# Reading a minibinder's interface with glycine cleavage system H protein

The target is H protein, the small lipoyl-carrying member of the glycine cleavage system. The site combines exposed hydrophobic side chains with many acidic ones.

Target sequence: MEVKDLLFTKTHEWIKVEGNIGIVGITDYAQQQLGEVVFIELPQVDKEVEQFSQVGTIESTKAASDLYTPVSGKILEVNKNLEDQPNLVNESCFQEGWIFKIGLKDSKELDNLLDYSQYQELIKEEEH

Starting 64-residue minibinder: VSEEELIRALRLLVRLIRRRVRRGRGSKSSIKKLARAFLRYFRRKFGDEEDEEILKEAIELLLR

Predicted complex (target, then binder):
Amino acid sequence: MEVKDLLFTKTHEWIKVEGNIGIVGITDYAQQQLGEVVFIELPQVDKEVEQFSQVGTIESTKAASDLYTPVSGKILEVNKNLEDQPNLVNESCFQEGWIFKIGLKDSKELDNLLDYSQYQELIKEEEH
Amino acid sequence: VSEEELIRALRLLVRLIRRRVRRGRGSKSSIKKLARAFLRYFRRKFGDEEDEEILKEAIELLLR
Repeated sequence: MEVKDLLFTKTHEWIKVEGNIGIVGITDYAQQQLGEVVFIELPQVDKEVEQFSQVGTIESTKAASDLYTPVSGKILEVNKNLEDQPNLVNESCFQEGWIFKIGLKDSKELDNLLDYSQYQELIKEEEH
Repeated sequence: VSEEELIRALRLLVRLIRRRVRRGRGSKSSIKKLARAFLRYFRRKFGDEEDEEILKEAIELLLR
């Protein structure tokens, strides 16, 4: 999987679109800022959610953060491995640390997301 | 692990609980979920079943 092919939110979620399904997680930048993740309040399967709404929570030793969905749609699946191993978000944020899958309601919403280049510019500004 | 590490672990858990309460997620069931997740975190970090059981018993008394 190439990180450069993902889309990003301003709240540091990534999405990989495969057909009409999006796979969602948090970025390497986000997991570094959080520190050691202890608990993840996973999204509710079958819930309909709106673009950029809160769908979960991430608790670390250092901070708590809300998890936002990049797109509107129905939550199809959550990564159950994160119940016992939330540390996968730190260790493998783009692969094993995926958090949820969502069925896209409207593919035009992808136009509201950042590409890799735009996201890199965003985090560069946040660092300084 | 040392007694000092166990005390630090309990202090961390209390800090996480307080933070969760401040964020409006302080129901008893919510705090129990956090506490269980913390025990798994502790087990991964230290791997000591005896110390984990001590921590678990303390948490159960706190959450009665």

All structures and outcomes here are computed predictions, not measurements.

The binder's first helix points arginines toward target E41, E59 and D66, helped by R25 in the following loop. Its second helix covers target V38 and F39 and reaches target E36, D84 and N87. Each mutant is built from, and compared with, the best design so far, called the incumbent. Replacements are always in the binder, and target residues are labelled as such.

## Mutant 1

The replacements are L to D at position 16, A to T at 37 and R to L at 44, and predicted binding is far weaker than the incumbent's. No reliable pose emerges. In the incumbent, L16 rests on target V38 and T61, A37 rests on target F39, and R44 hydrogen-bonds to target N87 and the D84 backbone. Aspartate would put a charge against a hydrophobic surface, threonine may crowd the ring, and leucine cannot supply those bonds.

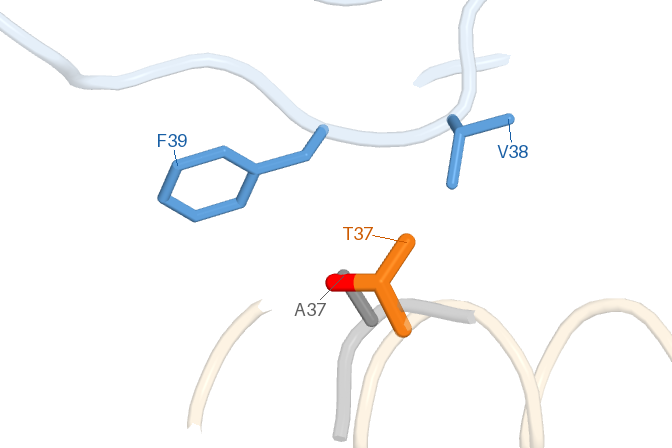
A to T at 37, overlaid on the earlier pose near target V38 and F39, with the old side chain gray, the new orange and target residues blue. Throughout, dashed lines are the polar contacts of just the one model drawn; only those that persist from model to model count as bonds in the text.

## Mutant 2

With R to V at position 20, R to D at 23 and A to R at 37, the mutant is likely to bind far less avidly than the incumbent. Its placement is uncertain. R20 normally forms salt bridges with target E41 and E59, and R23 with target D66. Removing both positive charges and adding a negative one probably suits this acidic surface poorly.

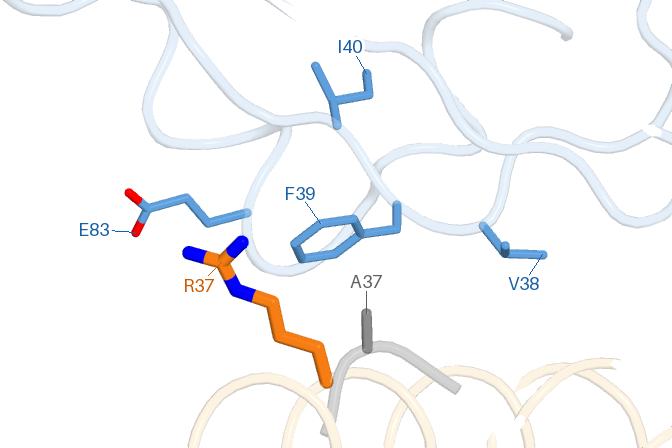
A to R at 37, with target V38, F39, I40 and E83.

## Mutant 3

L to Q at position 16, R to L at 19 and R to N at 25: a much worse predicted binder. The model cannot place it confidently. In the incumbent, R19 pairs with target E59 and hydrogen-bonds to the backbone of target S60 and A63, none of which leucine can do. Asparagine also lacks the charge R25 offers target E41.

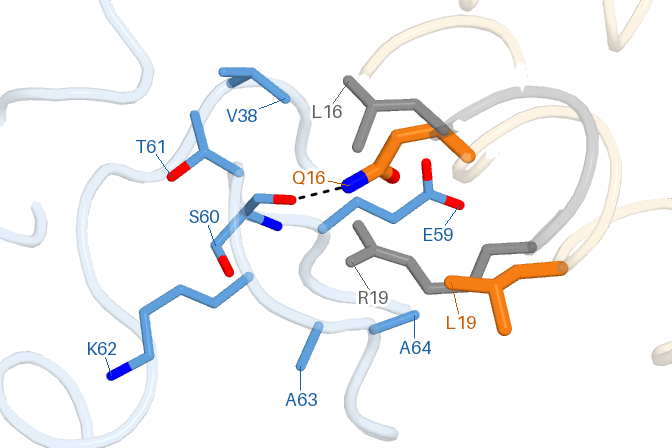
R to L at 19 and L to Q at 16, with target V38, E59, S60 and A63.

## Mutant 4

Consider R to L at position 23, R to N at 25 and R to Q at 44. Together they badly hurt predicted binding. L23 only grazes target A64, N25 has no lasting contact, and Q44 merely brushes target D84, Q85 and N87. The salt bridges from R19 to target E59 and R20 to target E41 also disappear, suggesting that the disturbance spreads to unchanged residues.

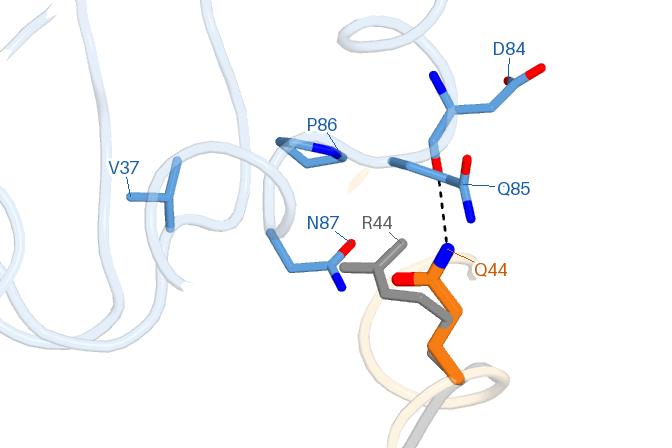
R to Q at 44, with target D84, Q85 and N87.

## Mutant 5

With R to Q at position 19, R to E at 23 and R to K at 44, the modelled interaction loses much of its strength. No dependable pose is found. Glutamine can donate hydrogen bonds but has no charge for target E59, while glutamate at 23 would face target D66 and probably repel it.

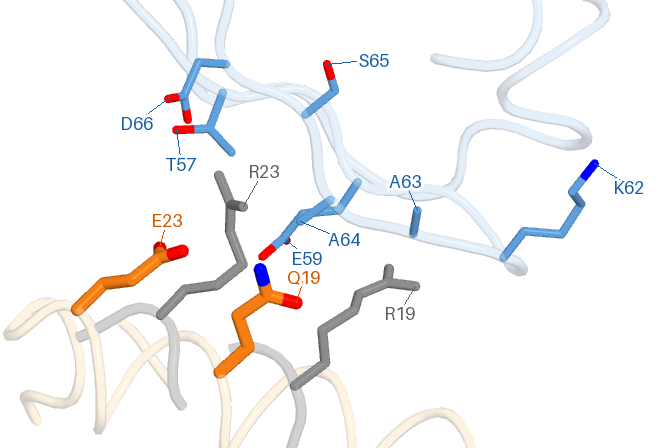
R to Q at 19 and R to E at 23, with target E59, A64 and D66.

## Mutant 6

The replacements are R to Y at position 25, K to L at 33 and R to W at 44, and predicted binding is stronger than the incumbent's. In the loop, Y25 gives up the salt bridge to target E41, but lies against target T57 and hydrogen-bonds to target Q54 and D66. In the second helix, L33 keeps the contact with target F39, and W44 still leans on target N87, without arginine's hydrogen bonds. Better hydrophobic packing may contribute. All three replacements carry forward.

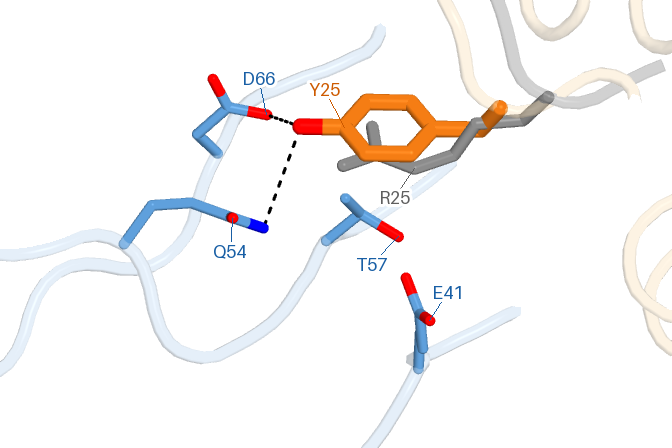
R to Y at 25, with target E41, Q54, T57 and D66.

## Mutant 7

With L to D at position 16, F to W at 38 and K to M at 45, the mutant is likely to bind far less avidly than the incumbent. Its pose is unresolved. L16 only skims the target in the incumbent, but aspartate would bring negative charge near an acidic site. Tryptophan may fit poorly where F38 meets target V38, and methionine cannot keep K45's salt bridge to target E36.

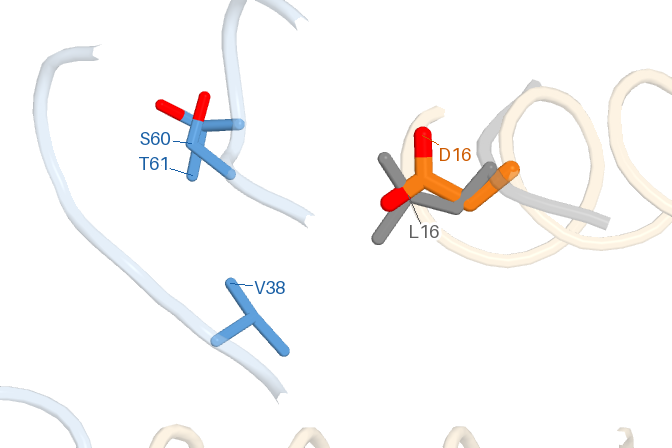
L to D at 16, overlaid on the earlier pose near target V38, S60 and T61.

## Mutant 8

Y to H at position 25, L to M at 33 and E to R at 57: essentially no change in predicted binding. H25 stays against target T57 without tyrosine's hydrogen bonds, suggesting those bonds are dispensable here. M33 still covers target F39, and position 57, in the third helix, makes no stable contact either way. The incumbent stays.

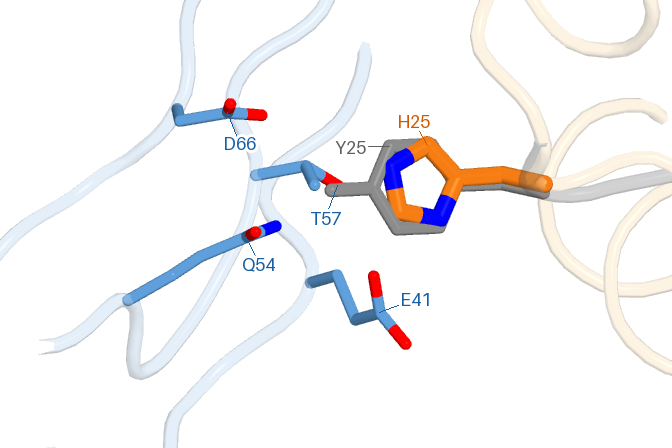
Y to H at 25, with target Q54, T57 and D66.

## Mutant 9

Take R to H at position 19, R to H at 20 and L to V at 34. The set sharply reduces predicted binding, leaving no trustworthy pose. Histidine is shorter than arginine and mostly neutral, so it probably cannot maintain the bridges to target E41 and E59. Valine also shortens a side chain that reaches target F39 and E59.

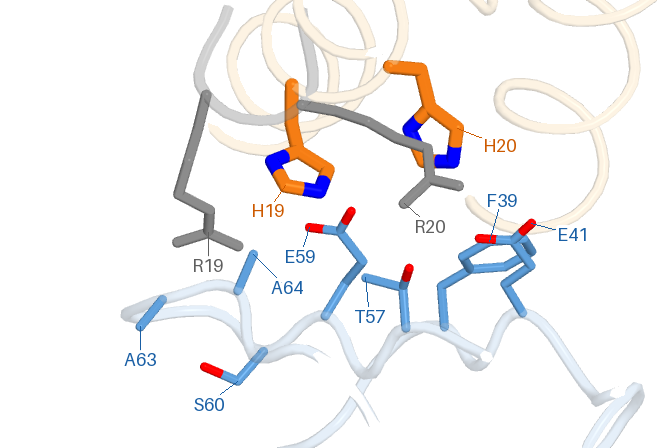
R to H at 19 and 20, with target F39, E41 and E59.

## Mutant 10

With L to M at position 34, A to S at 37 and R to G at 40, all in the second helix, the modelled interaction gains strength over the incumbent. M34 retains the packing against target F39 and E59. S37 stays on target F39 and adds a hydrogen bond to the target V38 backbone. G40 surrenders the salt bridge to target D84, while W44 gains a hydrogen bond to target E91. The new bonds may outweigh the losses, though no replacement is tested alone. This mutant becomes the incumbent.

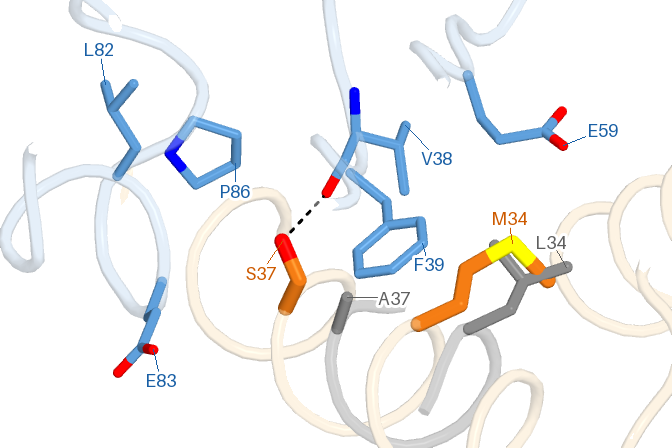
A to S at 37 and L to M at 34, with target V38, F39 and E59.

## Mutant 11

The replacements are L to Q at position 12, R to E at 15 and M to I at 34, and predicted binding falls far below the incumbent's. Q12, like leucine, hardly reaches target T61. E15 loses arginine's hydrogen bond to that residue's backbone, and I34 keeps target F39 but loses target E59. Charge reversal and a shorter, branched side chain are both plausible causes.

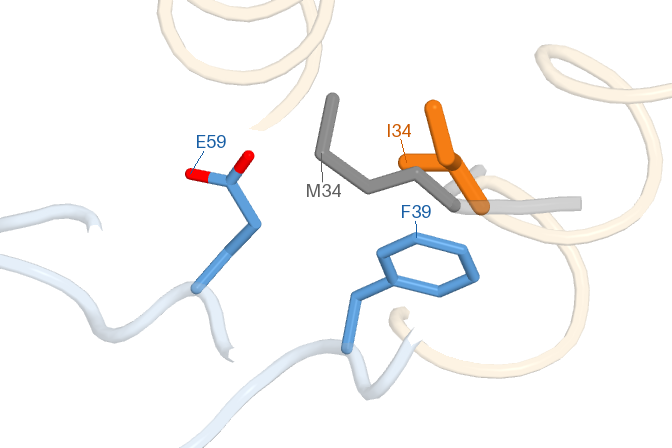
M to I at 34, with target F39 and E59.

## Mutant 12

With L to Y at position 16, R to A at 19 and F to L at 38, the mutant is likely to bind much less avidly than the incumbent. No convincing pose appears. Alanine removes R19's salt bridge and backbone bonds, while the other replacements reshape side chains that rest on target V38.

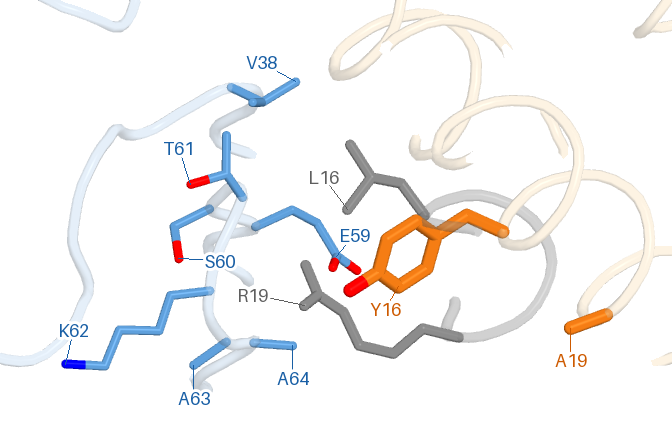
R to A at 19 and L to Y at 16, overlaid on the earlier pose near target V38, E59 and A63.

## Mutant 13

R to V at position 19, R to E at 23 and Y to R at 25: a far worse predicted binder. V19 and E23 have no lasting contacts, where both arginines bridged to target E59. R25 now pairs with that glutamate, but R20 loses its hydrogen bond to target T57. A loop arginine apparently cannot stand in for the helical pair.

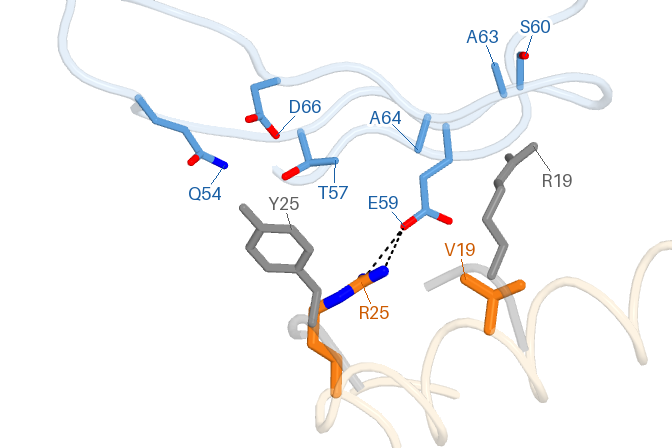
R to V at 19 and Y to R at 25, with target T57, E59 and D66.

## Mutant 14

Consider L to I at position 16, R to K at 20 and Y to F at 25. These conservative replacements greatly weaken predicted binding. K20 keeps the bridge to target E41 but loses target F39, T57 and E59. I16 shifts from target V38 to E59, and F25 leaves target Q54 and T57. R19 loses its backbone bonds too, so preserving charge seems insufficient to preserve the fit.

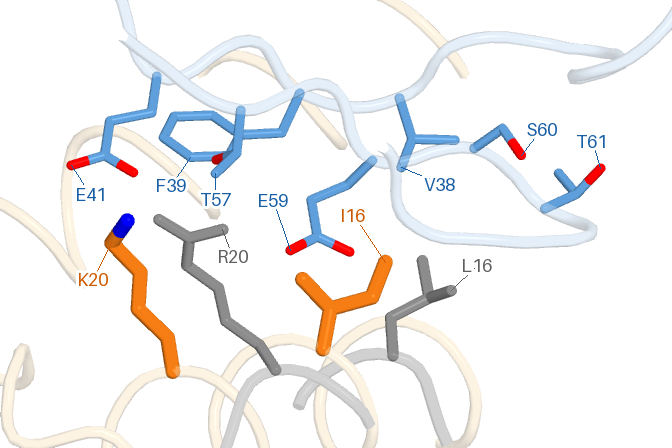
R to K at 20 and L to I at 16, with target V38, F39, E41 and E59.

## Mutant 15

With R to S at position 15, M to L at 34 and S to V at 37, the modelled interaction loses heavily against the incumbent. The pose is uncertain. Leucine served at 34 earlier, so suspicion falls on the others: serine may not reach the target T61 backbone, and valine adds bulk beside target F39 while removing a hydrogen-bonding hydroxyl.

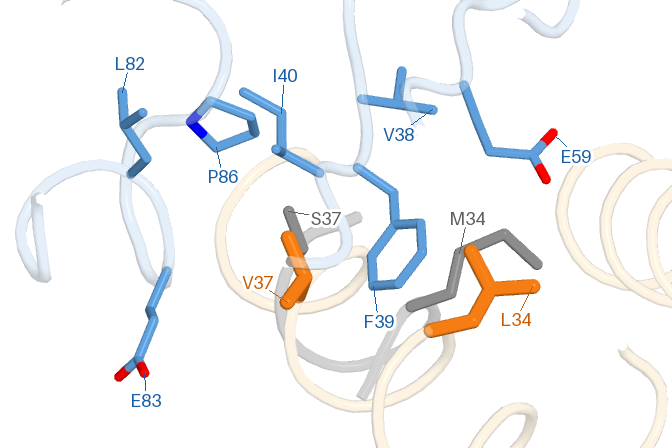
S to V at 37 and M to L at 34, with target V38, F39 and E59.

## Mutant 16

The replacements are R to A at position 20, M to K at 34 and K to M at 45, and predicted binding is far weaker than the incumbent's. The model settles on no pose. A20 and M45 cannot bridge to target E41, E59 or E36, and K34 would place a charge beside target F39.

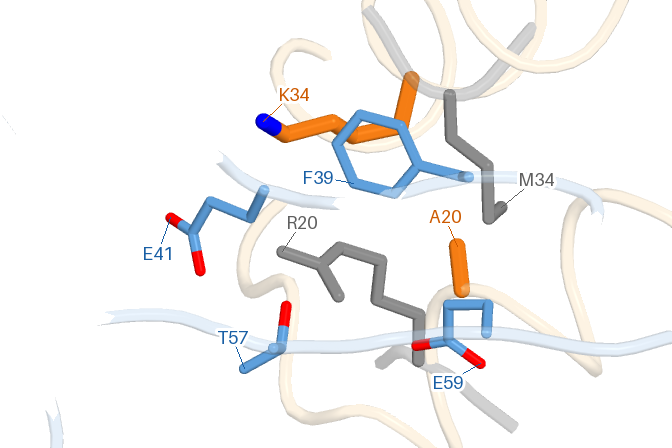
R to A at 20 and M to K at 34, overlaid on the earlier pose near target F39, E41 and E59.

## Mutant 17

With L to F at position 13, S to A at 37 and W to R at 44, the mutant is likely to bind about as well as the incumbent. Position 13 stays out of steady contact, and A37 keeps target F39 without serine's hydrogen bond. R44 trades tryptophan's bond to target E91 for bonds to target N87 and the D84 backbone, which may compensate. The incumbent stays.

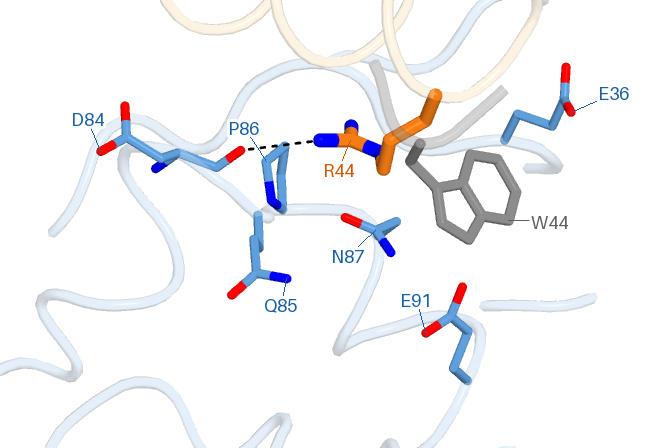
W to R at 44, with target D84, N87 and E91.

## Mutant 18

L to V at position 6, A to N at 9 and Y to W at 41: a better predicted binder. Positions 6 and 9, in the first helix, make no stable target contact before or after. W41, like tyrosine, hydrogen-bonds to target E36 and covers target V38 and T61. Nearby, F38 gains a backbone-to-backbone bond with target V38, and S37 switches its bond to the target E83 backbone. The larger ring may reseat the second helix, although indirect effects from the other replacements remain possible. All three are kept.

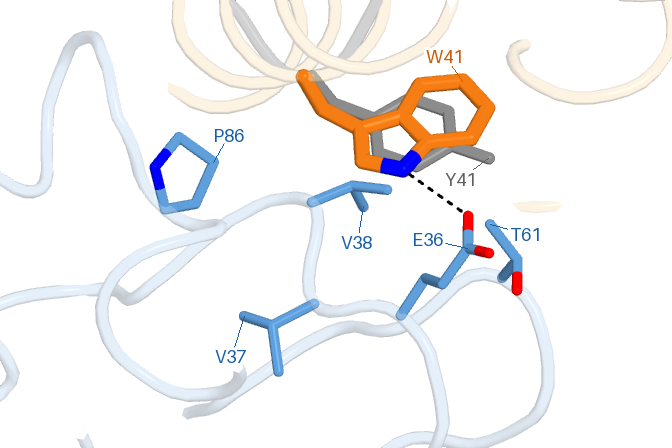
Y to W at 41, with target E36, V38 and T61.

## The resulting design

Mutant 18 is the best overall, combining its replacements with those of mutants 6 and 10. It has a confidently modelled interface and is predicted to bind far better than the starting design.

Final sequence: VSEEEVIRNLRLLVRLIRRRVRRGYGSKSSIKLMARSFLGWFRWKFGDEEDEEILKEAIELLLR

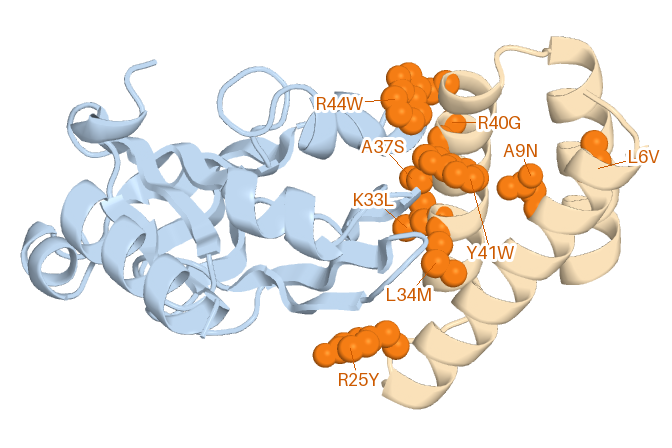
The final complex, with the target pale blue, the binder pale orange and side chains that differ from the start as orange spheres.

## What this target wants

The predictions favor arginines at binder positions 19, 20 and 23, facing target E41, E59 and D66. Every mutant that replaces one fares far worse, though always alongside other changes.

Around target F39, they favor leucine or methionine at 33 and 34, and a small alanine or serine at 37. F38 and W41 cover target V38, while K45 pairs with target E36. There is more latitude at 25, where tyrosine or histidine rests on target T57, and at 44, where tryptophan or arginine meets target N87. The salt bridge from position 40 appears expendable.

The predictions argue against acidic residues at 15, 16 or 23, bulk at 37, and branching next to the backbone at 34. Throughout, they favor positive charge placed precisely against the target's acids, with close packing over its hydrophobic patch.